# Minibinder designs against a Planctomycetia cupin domain-containing protein

The target is a cupin domain-containing protein from Planctomycetia.

Target sequence: MQEAIKVSLVRCATMPLKRSEMASATLLPAAIAEKTIATVQQKLNANEAKGLHLAAAHPEHGQVTYLQEVTEGGFFVYVGEPDALQEYWFGVGDWVAFNDDAGSGHASKIGPDGCTRTFRMLRGHLS

Starting binder sequence: SEEEEDRKPLVAIVEPGDEERIRAEIRRLRRRYAVAEGAERRRLRRRIRRLVLLLVMLEDGGN

The two are predicted to dock like this:
Amino acid sequence: MQEAIKVSLVRCATMPLKRSEMASATLLPAAIAEKTIATVQQKLNANEAKGLHLAAAHPEHGQVTYLQEVTEGGFFVYVGEPDALQEYWFGVGDWVAFNDDAGSGHASKIGPDGCTRTFRMLRGHLS
Amino acid sequence: SEEEEDRKPLVAIVEPGDEERIRAEIRRLRRRYAVAEGAERRRLRRRIRRLVLLLVMLEDGGN
Repeated sequence: MQEAIKVSLVRCATMPLKRSEMASATLLPAAIAEKTIATVQQKLNANEAKGLHLAAAHPEHGQVTYLQEVTEGGFFVYVGEPDALQEYWFGVGDWVAFNDDAGSGHASKIGPDGCTRTFRMLRGHLS
Repeated sequence: SEEEEDRKPLVAIVEPGDEERIRAEIRRLRRRYAVAEGAERRRLRRRIRRLVLLLVMLEDGGN
């Protein structure tokens, strides 16, 4: 029996306004393997930031989910109201996924020690 | 087969600054693709498609 992986999920809320929100999902390792279109090991410099943006649908694959596992350092994710964003930290061993392909999007900032993460594109949206 | 190869996940290691290198390589390959035929054209399309996939991941899900 596979152990399920707990995943934080950044998705687009439909009510009352289209804003990115932090939710949760679970995934089995077999489901990750089955859905994976691409895998990247990514190293990122400390303190780099990106303003509000979407986890857009892929032109060829349609709805996708960007799944990340932090293996070194960490990063912040910001969701919610553009003038009152809620901050979340993800560090070593944390899993976070993004499928907010509409609405106001999310922002991010790499932590002070940089970040290394295993980054996968999965077919479809997690729910 | 080509269908089986297309279904395999792309695996890559990416460091800071690699996005611009990838864009430059896509531009170079597209120029070759425009005049290529047969097997070379299919090979170039596969390479371009995989690099575009990688770039989308880095830009849309990266930070």

All structures and binding outcomes here are computed, not measured.

## 1. D60M

The first design puts D60M in helix 3 of the starting binder, which serves as the baseline, and predicted binding is about the same. Aspartate only grazes target H53, L54, A55, A56 and Y66, whereas methionine settles against the Y66 ring. Elsewhere, binder L54 loses its contact with target V40, so one nonpolar contact may simply replace another. The mutation is not kept.

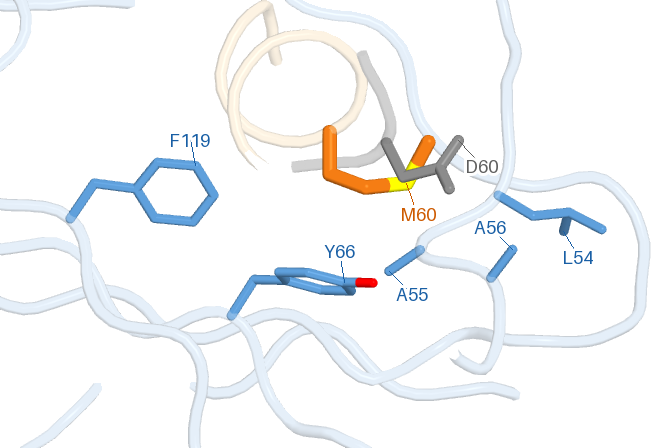
D60M with the old side chain in gray, the new one in orange, and target L54, A55, A56, Y66 and F119 in blue. Each close-up shows one of several predicted models, with close polar atoms joined by dashes; the text follows the consensus of the predictions, so the two can differ.

## 2. R49K

With R49K, also in helix 3, the modelled interaction is essentially unchanged. Lysine forms a salt bridge to target E60 just as arginine does, suggesting that either long, positively charged side chain can serve this acidic partner. The baseline keeps R49.

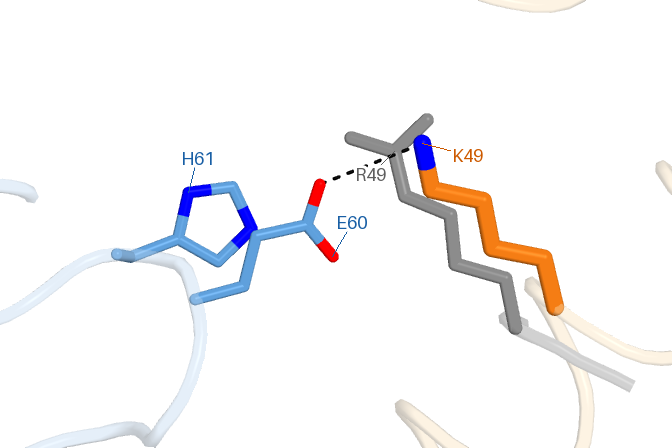
R49K beside target E60 and H61.

## 3. A12D

A12D, in strand 1 of the binder, brings neither a predicted gain nor a loss. The alanine backbone hydrogen-bonds to the backbone of target T39 and Q41, as neighbouring strands do in a sheet. Aspartate, generally a poor strand former, gives up that pairing and only brushes target V40 and Q41, while binder L10 comes away from target A38. The contacts do not explain why this costs so little. A12 stays.

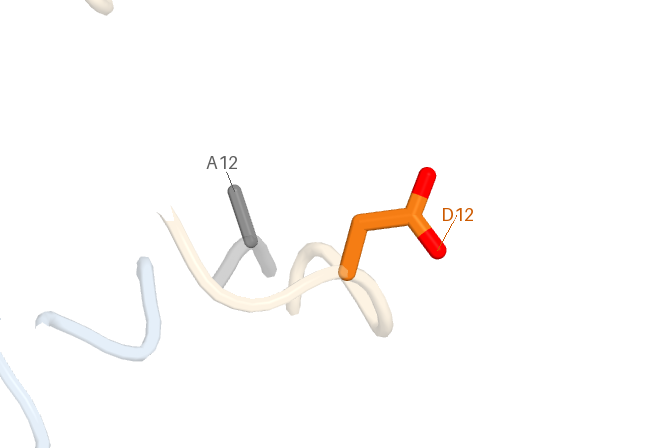
A12D with the old binder laid onto the new pose and no target residue near enough to draw.

## 4. M57Y

This design carries M57Y in helix 3, and the modelled interaction gets weaker. Methionine lies against target A38, V40, F119, R120 and M121, a largely nonpolar patch on the target's strands. With tyrosine, the binder cannot be placed reliably, so its new contacts are unknown. A plausible inference is that a flexible methionine fits this patch more easily than a rigid ring with a polar tip. The baseline retains M57.

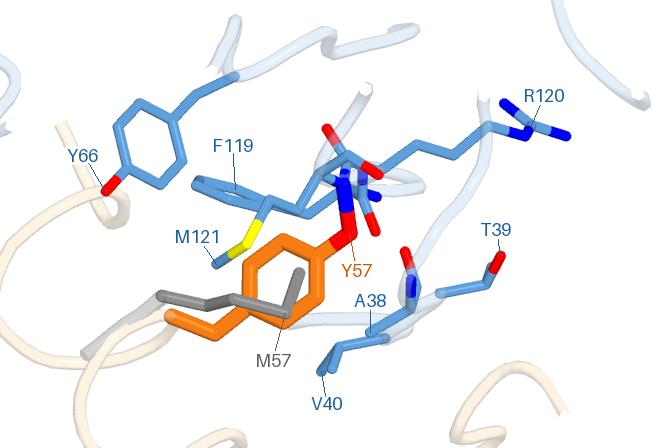
M57Y among target A38, T39, V40, Y66, F119, R120 and M121.

## 5. P9F

P9F, in the loop leading into binder strand 1, leaves predicted binding roughly level. Proline rests on target T36, while phenylalanine finds no lasting partner. Binder L10 and A12 also lose their backbone hydrogen bonds to target T39, though the pairing with target I37 and Q41 survives and may be enough to hold the strand. The mutation is not carried forward.

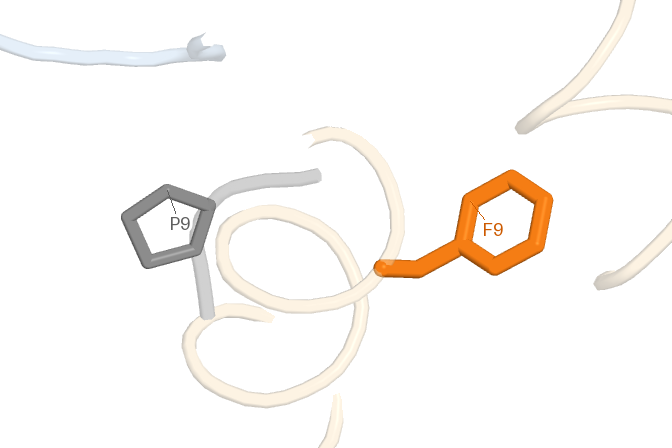
P9F with the old binder superimposed on the new pose and no target residue within drawing range.

## 6. K8Q

The modelled interaction holds steady with K8Q, in the same loop. Lysine makes only glancing contact with target I37, and glutamine makes none that persists, so this side chain appears to contribute little. A hydrogen bond forms elsewhere, between binder N63 and target R117, without a clear benefit. The starting binder remains the baseline.

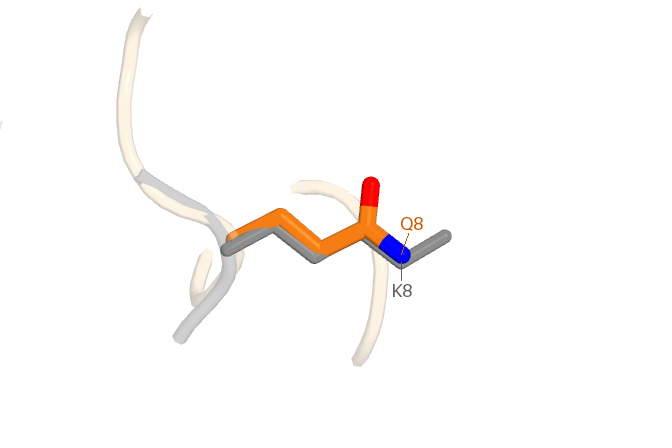
K8Q, with no target residue close enough to show.

## 7. L10N and M57L

Combining L10N in strand 1 with M57L in helix 3 gives a predicted loss. In the baseline, L10 pairs through its backbone with target I37 and T39 and leans on A38, while binder M57 covers the patch around target V40 and F119. The new complex is too uncertain for its contacts to be read. Asparagine makes a nonpolar position polar, and branched leucine has less reach than methionine. Either could be responsible, and neither is kept.

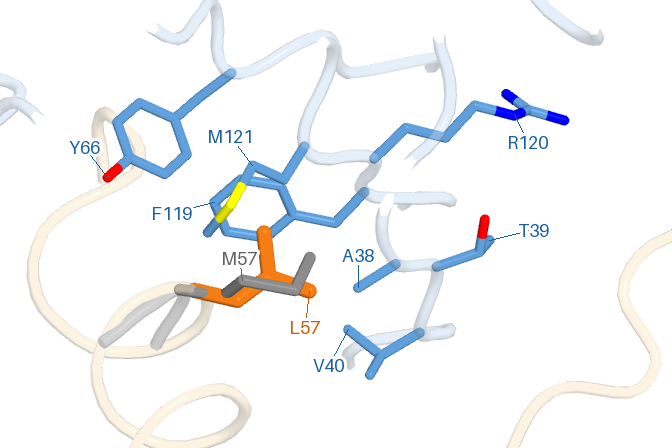
M57L with target A38, T39, V40, Y66, F119, R120 and M121.

## 8. V56T

V56T, in helix 3, yields a predicted gain. Valine and threonine have similar shapes, and both sit against target H58. The added hydroxyl may be more comfortable beside a polar histidine, but no new hydrogen bond appears. Binder L53 and L54 also lose their contacts with target A38 and V40, respectively, so the contacts leave the gain unexplained. The T56 design becomes the baseline.

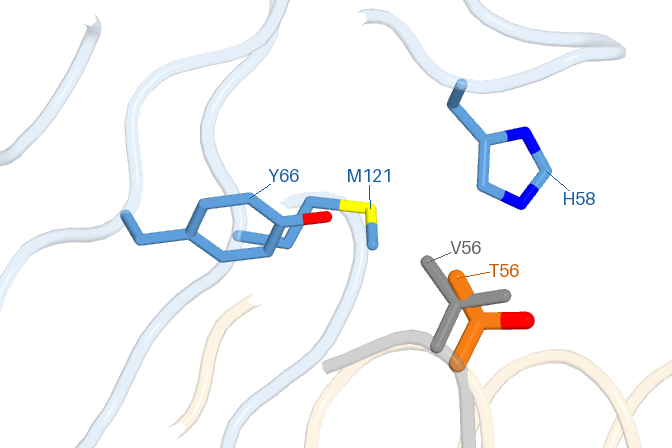
V56T near target H58, Y66 and M121.

## 9. V11E and I13S

V11E and I13S enter strand 1 together, and the modelled interaction gets stronger. Before and after, binder position 11 only skims target T39, and position 13 does the same with target Q41. The clear change is elsewhere, as binder L54 regains its contact with target V40.

Side chains alternate sides along a strand, so these probably point away from the face formed by binder L10, A12 and V14. Polar residues may suit that more exposed side, next to the target's threonine and glutamine. Their separate contributions are unknown, and both mutations join T56 in the baseline.

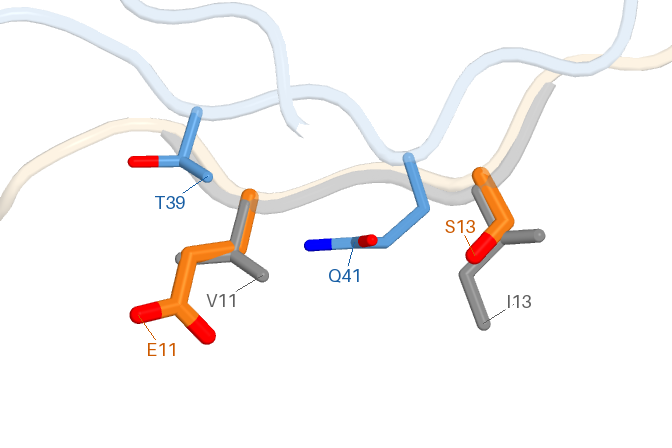
V11E and I13S alongside target T39 and Q41.

## 10. P9F

P9F, now made on the baseline carrying E11, S13 and T56, produces a large predicted loss. Proline lightly contacts target T36 and I37 here. Phenylalanine instead just reaches target T39, and binder L10 loses its backbone pairing with target I37.

The same mutation is neutral in design 5, where the I37 pairing survives. The beginning of the strand may therefore be more easily dislodged in this background, although the contacts do not fully account for the size of the loss. P9 stays.

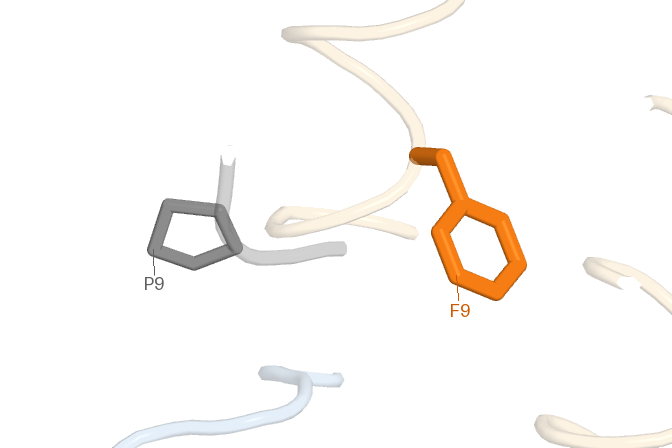
P9F with the old binder overlaid on the new pose and no target residue near enough to include.

## 11. G61A

G61A, in the binder's C-terminal loop, makes no appreciable difference to predicted binding. Glycine sits at the fringe of target Y66, Q68 and F119, and alanine makes firmer contact with F119. There seems to be room for a methyl group, but little reward for adding it. The baseline keeps G61.

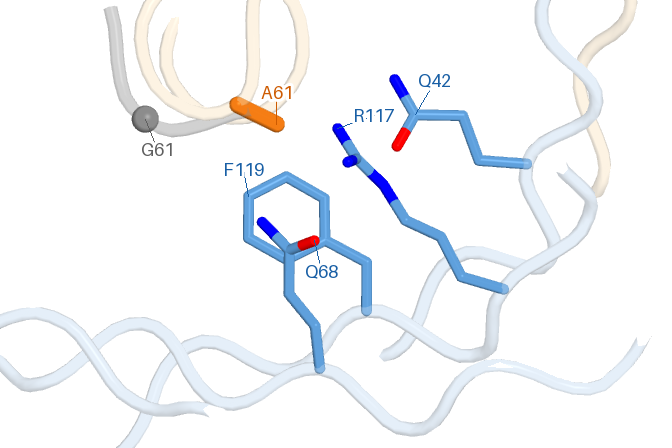
G61A with the old binder laid onto the new pose, near target Q42, Q68, R117 and F119.

## 12. T56F

With T56F in helix 3, the modelled interaction grows stronger. Threonine contacts target H58, while phenylalanine spans H58 and P59. Histidine and proline rings both offer good surfaces for an aromatic side chain, which may explain the preference. Since threonine improves on valine and phenylalanine improves on threonine, polarity alone cannot be the rule here.

Other contacts form too: binder V14 meets target Q42, binder D60 pairs backbone to backbone with target A56, and the backbone of binder G62 hydrogen-bonds to target Q68. The ring may help seat the end of the helix and the tail beyond it. F56 replaces T56 in the baseline.

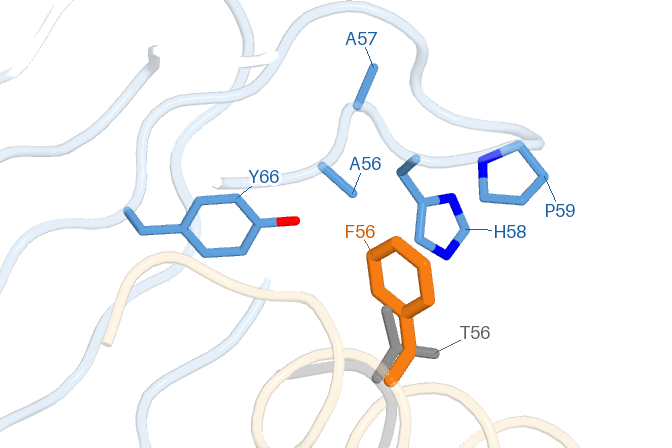
T56F beside target A56, A57, H58, P59 and Y66.

## 13. K8R

Predicted binding is effectively the same after K8R. Neither lysine nor arginine holds a stable contact with the target from this loop. Together with K8Q, this suggests that binder position 8 lies outside the working interface. The mutation is dropped.

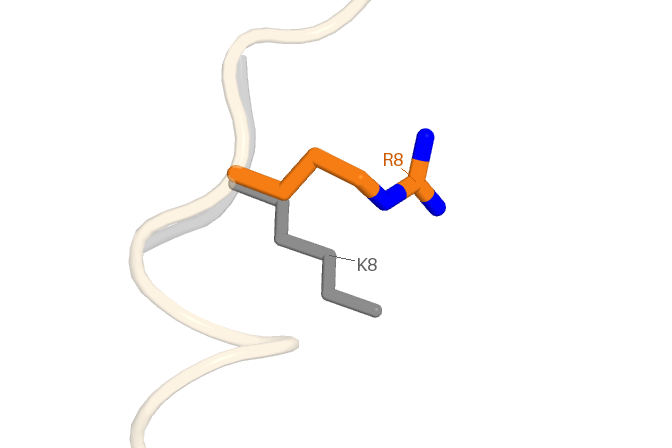
K8R, with no target residue within drawing distance.

## 14. R49Y and D60N

The helix 3 mutations R49Y and D60N together weaken the modelled interaction. Tyrosine exchanges arginine's salt bridge to target E60 for a hydrogen bond to target H61. Asparagine still touches target A56 but lacks the backbone hydrogen bond that aspartate makes there.

The hydrogen bond to target Q68 shifts from binder G62 to G61, binder N63 lets go of target R117, and binder V14 parts from target Q42. Losing the charge pair and rearranging the tail are both plausible causes, and this design cannot separate them. The baseline is unchanged.

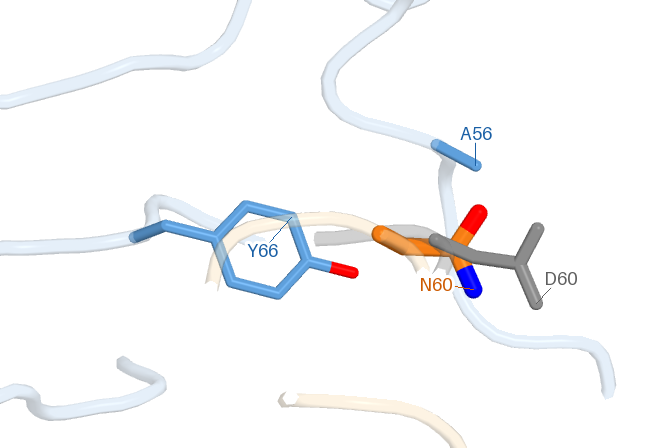
D60N next to target A56 and Y66.

## 15. L10G and E15L

L10G in strand 1, paired with E15L in the following loop, results in a predicted loss. Glycine keeps neither leucine's backbone pairing with target I37 and T39 nor its contact with A38. Binder A12 also loses its bond to target T39, and binder V14 and M57 draw away from target Q42 and V40, respectively. At binder position 15, leucine lies against target K43, which glutamate hardly reaches.

A flexible glycine may fray the strand by more than the new contact can offset, although neither mutation is tested alone. Both are discarded.

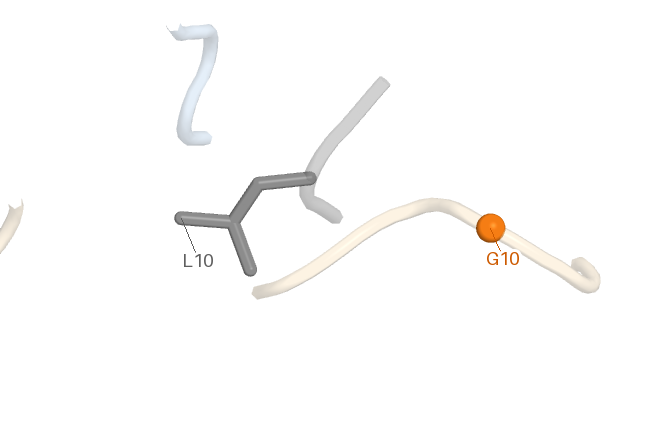
L10G with the old binder superimposed on the new pose and no target residue close enough to appear.

## 16. P16I

P16I, in the loop after strand 1, makes the modelled interaction weaker. Proline nestles against target K43, L44 and N45, whereas isoleucine retains only N45. The compact proline ring probably both fits this surface and holds the backbone in a shape that follows it. The baseline keeps P16.

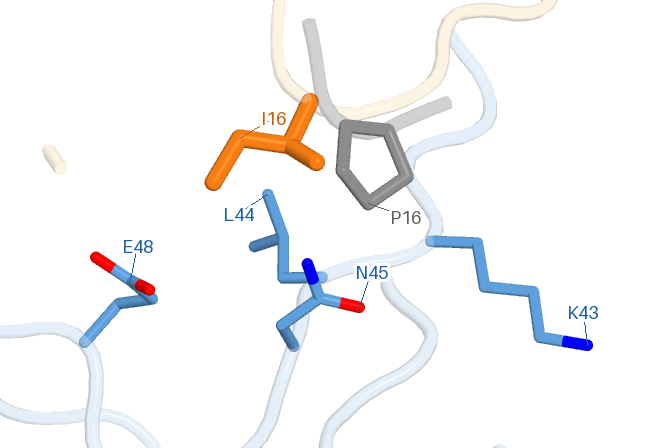
P16I with target K43, L44, N45 and E48.

## The final design

Design 12 is the best overall. It carries V11E, I13S and V56F, the last reached by way of threonine. It shows a large predicted gain over the starting binder, and its interface is modelled with confidence.

Final binder sequence: SEEEEDRKPLEASVEPGDEERIRAEIRRLRRRYAVAEGAERRRLRRRIRRLVLLLFMLEDGGN

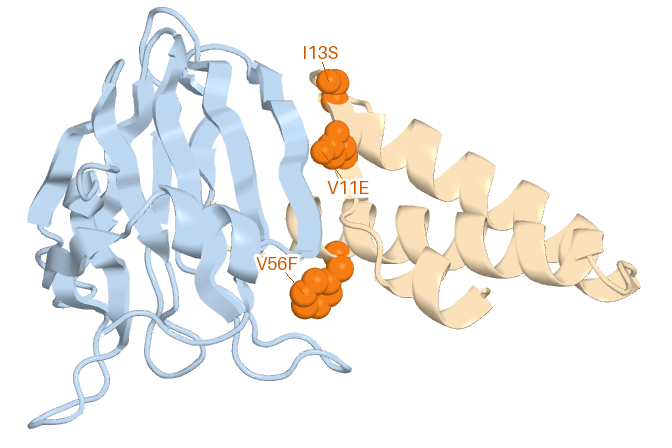
The whole final complex, with the target in pale blue, the binder in pale orange and the side chains that differ from the start as orange spheres.

## What this target wants from a binder

The predictions favor a binder strand whose backbone, at L10, A12 and V14, pairs with target I37, T39, Q41 and K43. Nonpolar side chains at binder positions 10 and 14 cover target A38, V40 and Q42. Polar E11 and S13 are favored as a pair on the other face, and proline at binder position 16 follows target K43 to N45.

On helix 3, the predictions favor flexible M57 against the target patch of A38, V40, F119, R120 and M121, supported by binder L53 and L54. Aromatic phenylalanine is the best residue tried at binder position 56, facing target H58 and P59. A positive side chain at binder position 49 pairs with target E60. Toward the C terminus, binder E59, D60, G62 and N63 hydrogen-bond, mostly through their backbones, to target K50, A56, Q68, S108 and R117.

The mutations to avoid are M57Y, P16I and P9F, the last being neutral in one background but a large predicted loss in another. The pairs L10N with M57L, L10G with E15L, and R49Y with D60N are also disfavored. Changing binder position 8, or adding a nonpolar contact at position 60 or 61, brings no predicted gain in the variants tried.